# Point mutations in a minibinder against a Bacteroidia DUF5018 domain-containing protein

Target sequence: MKKNMIKLVKNSLLLMLVLVCSSCLEGNLDDLPAFEEANITDVKFDFRYKDPTDVWIDGEPIVKVVTLSVNDKVINAETGTITCTVSVPAADGPFTEAIRNTVALTNLVGKFNLSTAAVITPQDGAPTLGSPGDFSTTRRYLVKAANGTKKDWTIQITALNK

Starting binder sequence: SDAMLDFFEQMLENDERMLEEAFRSGAASPVDDEHAAKAILDKVRQNKDFVREMARRVRGGGEGRLSFQQAMRLIAFRFEHFIEMLMAMQ

The two are predicted to dock like this:
């Protein structure tokens, strides 16, 4: 079940990529100056948790999401550095106090906004964005612009406020 | 032509709907893969929005007009990265 969905998306992307490549065999498509920036323009953090009262058909708890507030955010594109603090929202509904107490910098989901058409890759064991990972230490990411420009970035969360 | 951009958007919408329906219906049972599946849904949405933006720029709208060939090159760059991400998850 679980890998079938990933396979379907992968096959859809592979089909689309084949069509893209057959449509752009021209070797010198060089007019991309508007897509040279390799910046992180915003950072967001979620916490994912299992809700034992809301389950899949096989009885496994559904994973739910709460979004943390990001405060004191400093994004410096000259140095490629980001610092911020995060705050955990109050318990509410399935996000109980017991679950809220488990929030830590070691189990956050990072979601970053990038310059248009840029892509991002974790470095030195940094968490895959969009999946839970450890942000308790400064993390490195490489951002690539569509024109080939590359820029190293670091992100540090300096406080977790509950 | 730019009809291909509509096709890409439609395929990404279909992928998005498939993933959303699996979550809503409880048909997916992905204890160890549910985080990956949610990350993929986010990426499908991001790439759908990107293809929409490329289509808008090709059709003469907005900041920084694009030729069809330029848009296809940018889409290829984004899709190649997404495929690399999917391969790394396996």
């Amino acid at each position: 079940m679980k890998k079938n969905m990933i396979k379907l998306v992968k096959n859809s992307l592979l089909l689309m990529l084949v069509l893209v490549c057959s449509s752009c065999l021209e070797g010198n498509l060089d007019d991309l100056p508007a897509f040279e920036e390799a910046n992180i323009t915003d950072v967001k953090f979620d916490f994912r948790y299992k809700d034992p009262t809301d389950v899949w058909i096989d009885g496994e708890p559904i994973v739910k999401v709460v979004t943390l507030s990001v405060n004191d955010k400093v994004i410096n594109a000259e140095t490629g550095t980001i610092t911020c603090t995060v705050s955990v929202p109050a318990a509410d509904g399935p996000f109980t106090e017991a679950i809220r107490n488990t929030v830590a910098l070691t189990n956050l989901v990072g979601k970053f906004n990038l310059s248009t058409a840029a892509v991002i890759t974790p470095q030195d064991g940094a968490p895959t964005l969009g999946s839970p990972g450890d942000f308790s230490t400064t993390r490195r990411y490489l951002v690539k612009a569509a024109n080939g420009t590359k820029k190293d970035w670091t992100i540090q969360i300096t406080a977790l406020n509950k | 032509s730019d009809a291909m951009l509509d096709f890409f958007e439609q395929m990404l919408e279909n992928d998005e709907r498939m993933l959303e329906e699996a979550f809503r219906s409880g048909a997916a049972s992905p204890v160890d893969d549910e985080h990956a599946a949610k990350a993929i849904l986010d990426k499908v949405r991001q790439n759908k929005d990107f293809v929409r933006e490329m289509a808008r720029r090709v059709r003469g709208g907005g900041e920084g007009r694009l030729s069809f060939q330029q848009a296809m090159r940018l889409i290829a760059f984004r899709f190649e990265h997404f495929i690399e991400m999917l391969m790394a998850m396996q």

The target was a DUF5018 domain-containing protein from Bacteroidia, and the binder was a 90-residue design with three helices. Binder helices 1 and 3 lay along the target's largely hydrophobic N-terminal helix. Helix 2 reached target residues R48, W56, V63 and K111, while helix 3 also met the strands and loops around target V119 and K144.

All structures and binding outcomes described here were computational predictions, and none was measured. Each candidate carried one mutation and was compared with the working design, meaning the best design up to that point.

## D42G

Binder D42, in helix 2, formed salt bridges with target R48 and K111. With glycine there, the candidate was less likely to bind, by the model, and was set aside. It could not be placed reliably on the target, so its contacts were unknown. Loss of the charge pairing was a plausible cause, and glycine may also have destabilized the helix.

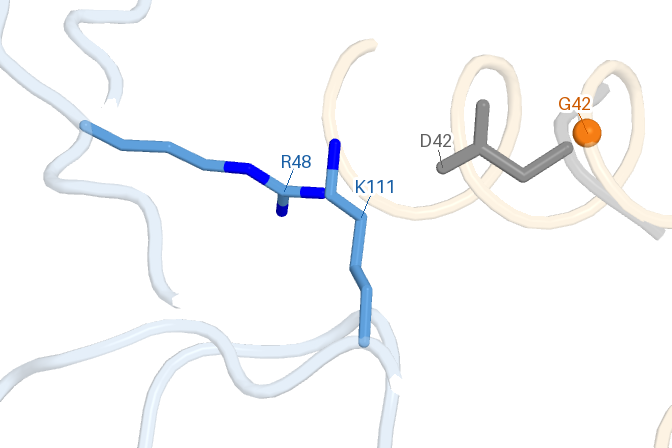
D42G beside target R48 and K111, with old side chains in gray, new ones in orange and target residues in blue throughout the close-ups. Throughout, dashed lines are the polar contacts of just the one model drawn; the text follows the consensus of the predictions, so the two can differ.

## E34Q

Also in helix 2, binder E34 rested against target W56 and V63, hydrogen bonding to W56 and to the V63 backbone. Glutamine was expected to enhance affinity greatly, and this candidate became the working design.

Q34 gave up W56, kept its V63 contacts and added a hydrogen bond to the backbone of target P61. Nearby, binder S29 and V31 gained contacts with target E60 and V63, respectively. Unlike a carboxylate, an amide can donate a hydrogen bond to a backbone carbonyl, which probably suited this site. Removing a negative charge near target D58 and E60 may also have helped.

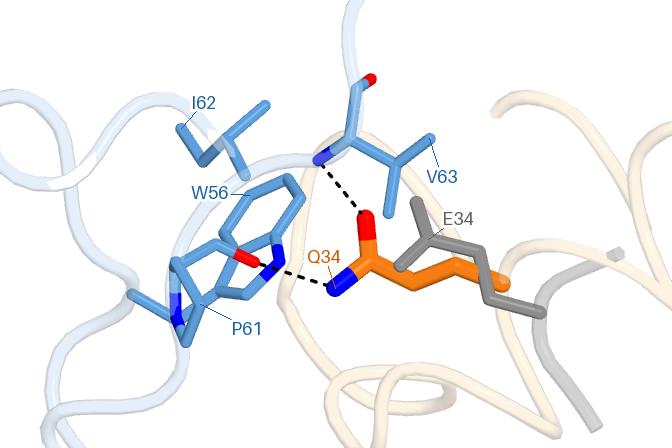
E34Q with target W56, P61, I62 and V63.

## M72W

Binder M72, in helix 3, lay against target V20. Tryptophan left predicted affinity about the same, so methionine stayed. The larger ring kept V20 and added packing and a hydrogen bond with target S23. Losses elsewhere, including the contact of binder M11 with target S12, may have offset these gains.

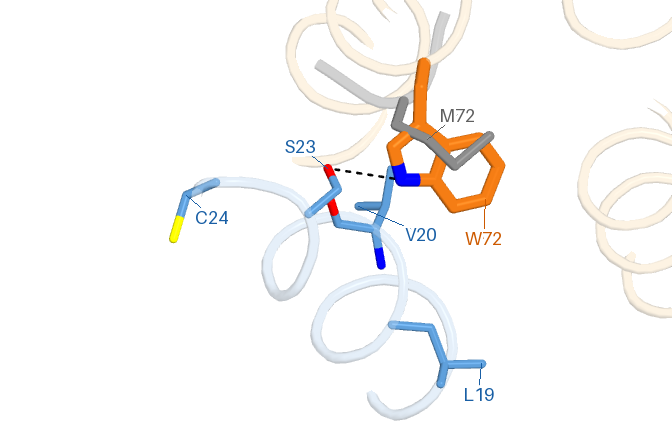
M72W with target L19, V20, S23 and C24.

## F23L

In the working design, F23 of binder helix 1 only grazed target W56. The leucine candidate was more likely to bind, by the model, and F23L was carried forward alongside E34Q.

L23 was just as marginal a partner for W56, but other contacts appeared. Binder M18 reached target M5, and binder V31 and H81 formed hydrogen bonds with target E60 and T121, respectively. The benefit thus seemed indirect, perhaps because a smaller side chain let the helices settle differently.

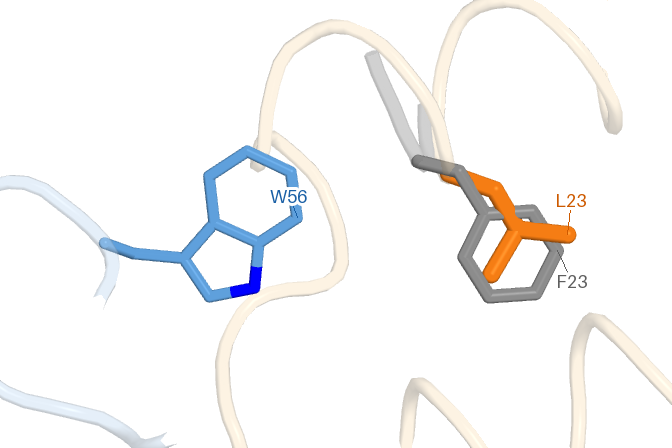
F23L next to target W56.

## E80M

Binder E80, in helix 3, leaned on target L17. Methionine was expected to reduce affinity sharply and was not kept. M80 still touched L17, so the local contact did not explain the result. Farther away, binder M18, S29 and V31 lost their respective contacts with target M5, E60 and P61, suggesting an effect that spread across the interface.

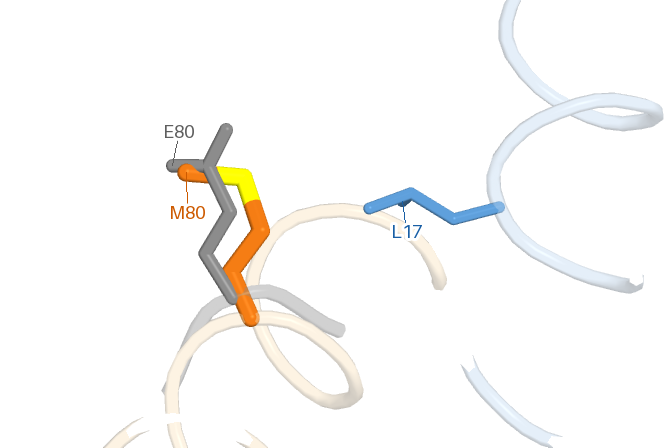
E80M next to target L17.

## M87D

Near the end of helix 3, binder M87 lay against target K10. The model rated the aspartate candidate more likely to bind, and M87D joined the working design. D87 formed a salt bridge with K10, and binder I83 also gained contact with that lysine, although the hydrogen bond from binder H81 to target T121 disappeared. Pairing with the lysine's charge probably offered more than nonpolar contact alone.

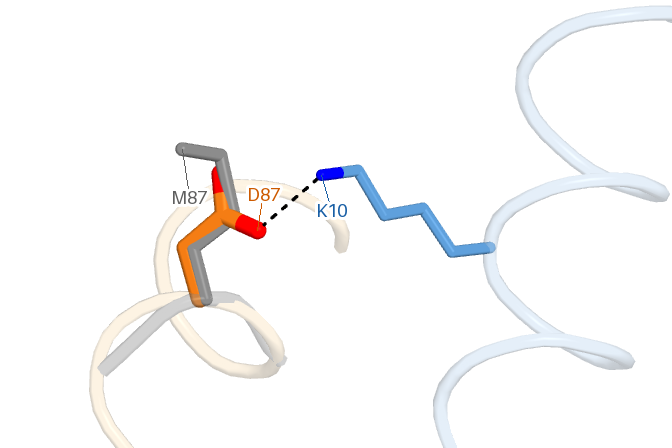
M87D next to target K10.

## R78I

Binder R78, in helix 3, contacted A117 in a target loop. Isoleucine made binding far less likely, by the model, and arginine was retained. No dependable arrangement of the complex emerged, leaving the cause uncertain. A short, β-branched side chain may have lacked the reach of arginine or fitted the helix poorly.

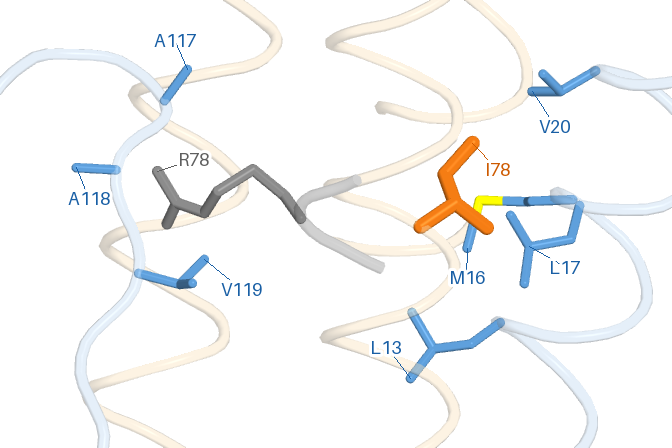
R78I, with the variant laid onto the earlier design's pose, among target L13, M16, L17, V20 and A117 to V119.

## A76S

Binder A76, in helix 3, made only glancing contact with target L17 and V20. Serine was expected neither to enhance nor to reduce affinity appreciably, and the working design stood. S76 touched the same residues just as lightly, its hydroxyl apparently finding no partner on the target.

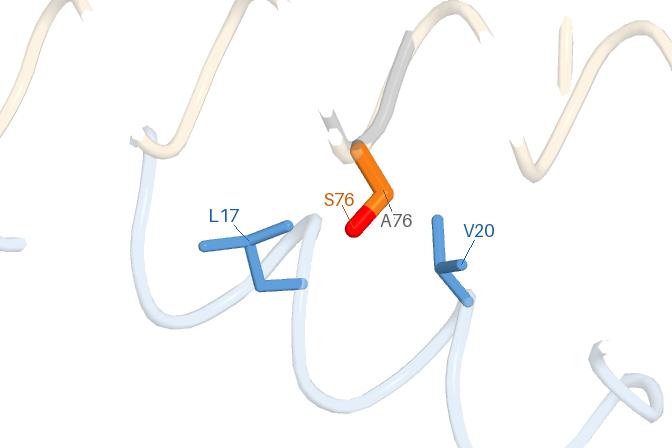
A76S with target L17 and V20.

## F77L

The ring of binder F77, in helix 3, sat against target V119, K144, A145 and A146. With leucine in its place, the candidate was much less likely to bind, by the model, and was dropped. The binder shifted, and L77 met target L29 instead. Binder D15 and M18 also lost contact with target V9 and M5, respectively. The phenyl ring may therefore have helped to fix the binder's overall position.

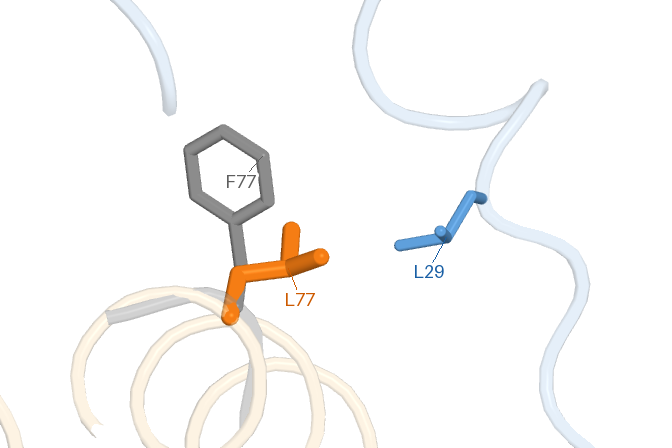
F77L near target L29, with the old binder laid onto the new pose.

## M18F

Binder M18, in helix 1, touched target M5 and L8. The phenylalanine candidate was about as likely to bind, by the model, and was not adopted. F18 preserved these contacts and extended to target M1, which suggested that extra hydrophobic coverage at the tip of the target chain added little.

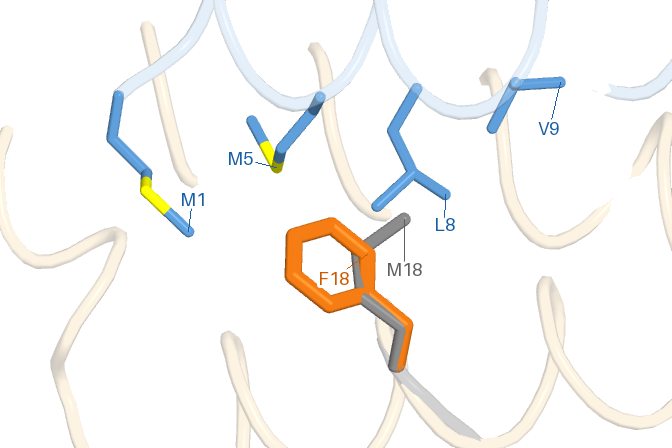
M18F with target M1, M5, L8 and V9.

## Q90L

The binder's C-terminal residue, Q90, rested on target I6. Leucine made no clear difference to expected affinity, so glutamine remained. L90 contacted target K3 as well as I6, but a chain end may be too mobile to profit from added packing.

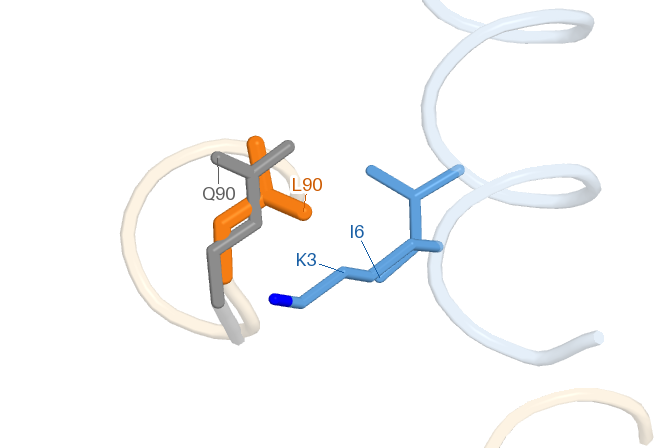
Q90L with target K3 and I6.

## F77Y

This mutation added a hydroxyl to binder F77, whose ring contacted target V119 and K144 to A146. A large reduction in affinity was expected, and phenylalanine was kept. Of those partners, Y77 held only V119, and binder D15 and M18 again parted from target V9 and M5. Together with F77L, this suggested a site that needed the shape of a phenyl ring and poorly accommodated a polar extension.

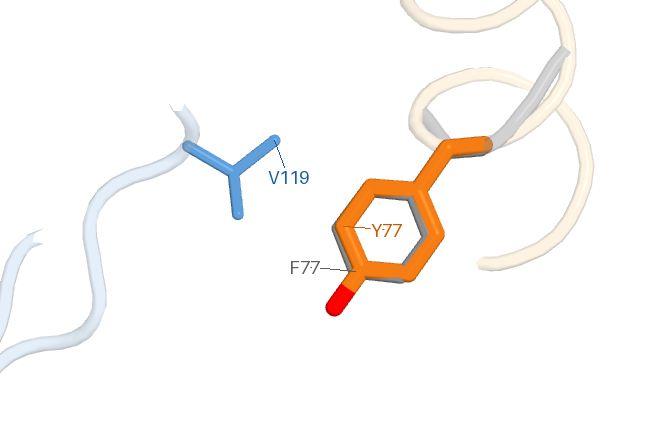
F77Y near target V119, with the old binder laid onto the new pose.

## F8D

Binder F8, in helix 1, covered M16, L19 and V20 on the target helix. Aspartate was expected to reduce affinity and was not carried forward. D8 reached only M16, and binder M11 lost its contact with target L15. A short, charged side chain was probably a poor match for this nonpolar surface.

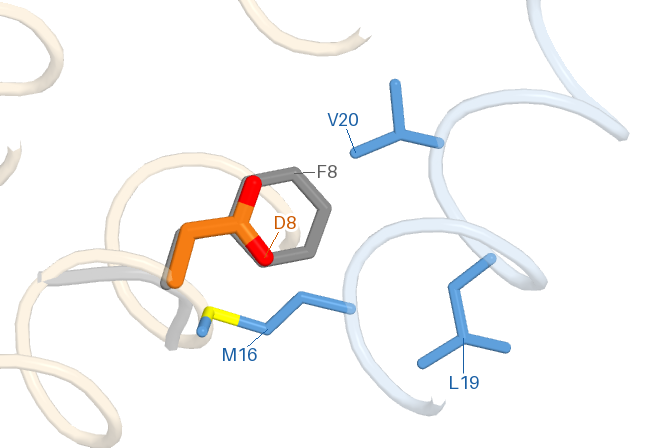
F8D with target M16, L19 and V20.

## R24I

Binder R24, in helix 1, brushed target W56. Isoleucine left the modelled likelihood of binding essentially unchanged, and the working design was retained. I24 remained at the fringe of W56, presumably too peripheral for its chemistry to matter much.

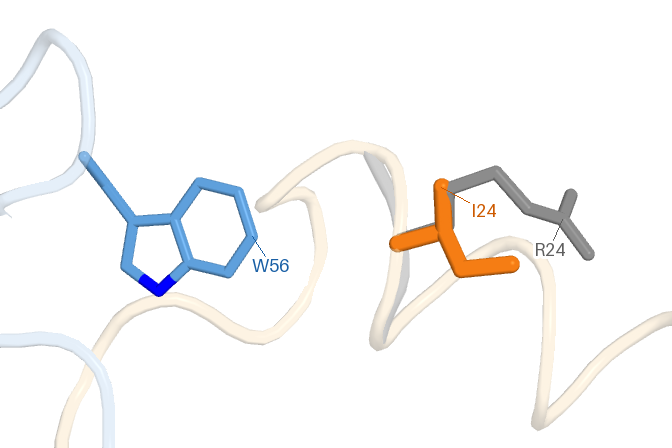
R24I next to target W56.

## P30V

Binder P30, in the loop before helix 2, had only slight contact with target E60. The valine candidate was less likely to bind, by the model, and proline stayed. V30 lightly touched target M5 and W56. Neighbouring contacts were rearranged: binder V31 and Q34 gained target W56, whereas binder S29 lost both W56 and its hydrogen bond to target D58. Proline's rigidity may have held the loop in a more favorable shape.

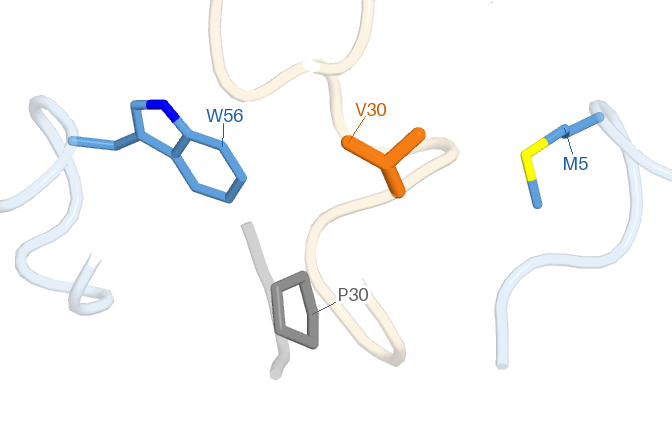
P30V near target M5 and W56, with the old binder laid onto the new pose.

## F7M

Binder F7, in helix 1, lay against target L19. Expected affinity was much the same with methionine, which was not adopted. M7 only skimmed that leucine, implying that close packing from this position contributed little.

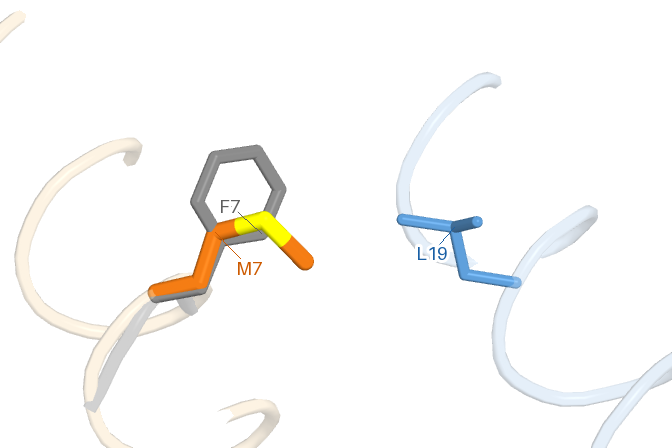
F7M next to target L19.

## F68Y

Early in helix 3, binder F68 contacted target S23. By the model, tyrosine made binding neither clearly more nor less likely, and phenylalanine remained. Y68 kept only faint contact with S23, so this interaction appeared dispensable.

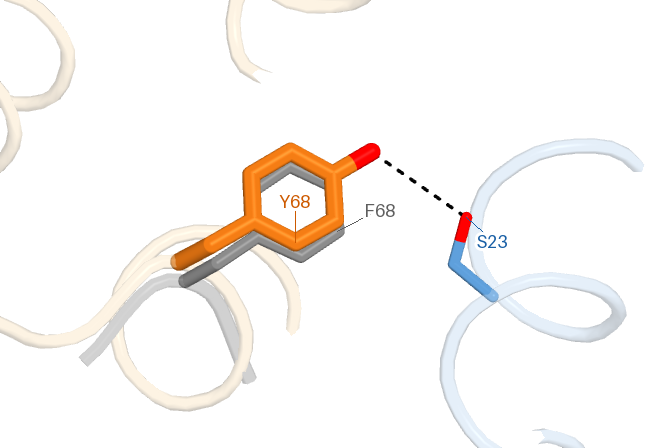
F68Y next to target S23.

## The design combining F23L, E34Q and M87D

The best design overall carried F23L, E34Q and M87D. By the model, it was far more likely to bind than the starting design, and its interface was predicted with confidence.

Final binder sequence: SDAMLDFFEQMLENDERMLEEALRSGAASPVDDQHAAKAILDKVRQNKDFVREMARRVRGGGEGRLSFQQAMRLIAFRFEHFIEMLDAMQ

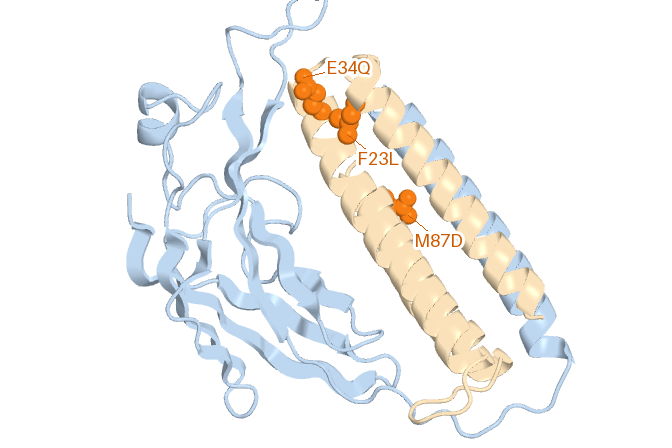
The whole final complex, with the target in pale blue, the binder in pale orange and the F23L, E34Q and M87D side chains as orange spheres.

## What the predictions favored against this target

The predictions favored nonpolar coverage of the target's N-terminal helix, supplied by binder F8 along with residues that were not varied, such as M11, F79, F82 and I83. At the patch around target V119, they strongly preferred phenylalanine at binder position 77 over leucine or tyrosine.

Around this core, they favored matched polar groups: a neutral amide at binder position 34 for the backbone of target P61 and V63, aspartate at 42 for target K111, and aspartate at 87 for target K10. Binder L23, P30, R78 and E80 were also preferred to the alternatives examined, although their direct contacts did not show why.

The changes to avoid, by the model, were aspartate at binder position 8, valine at 30, glycine at 42 and, especially, either replacement of F77, isoleucine at 78 or methionine at 80. Extra packing from positions 18, 72 and 90 brought no clear predicted gain, so the predictions favored chemistry suited to the neighbouring target residues over added contact alone.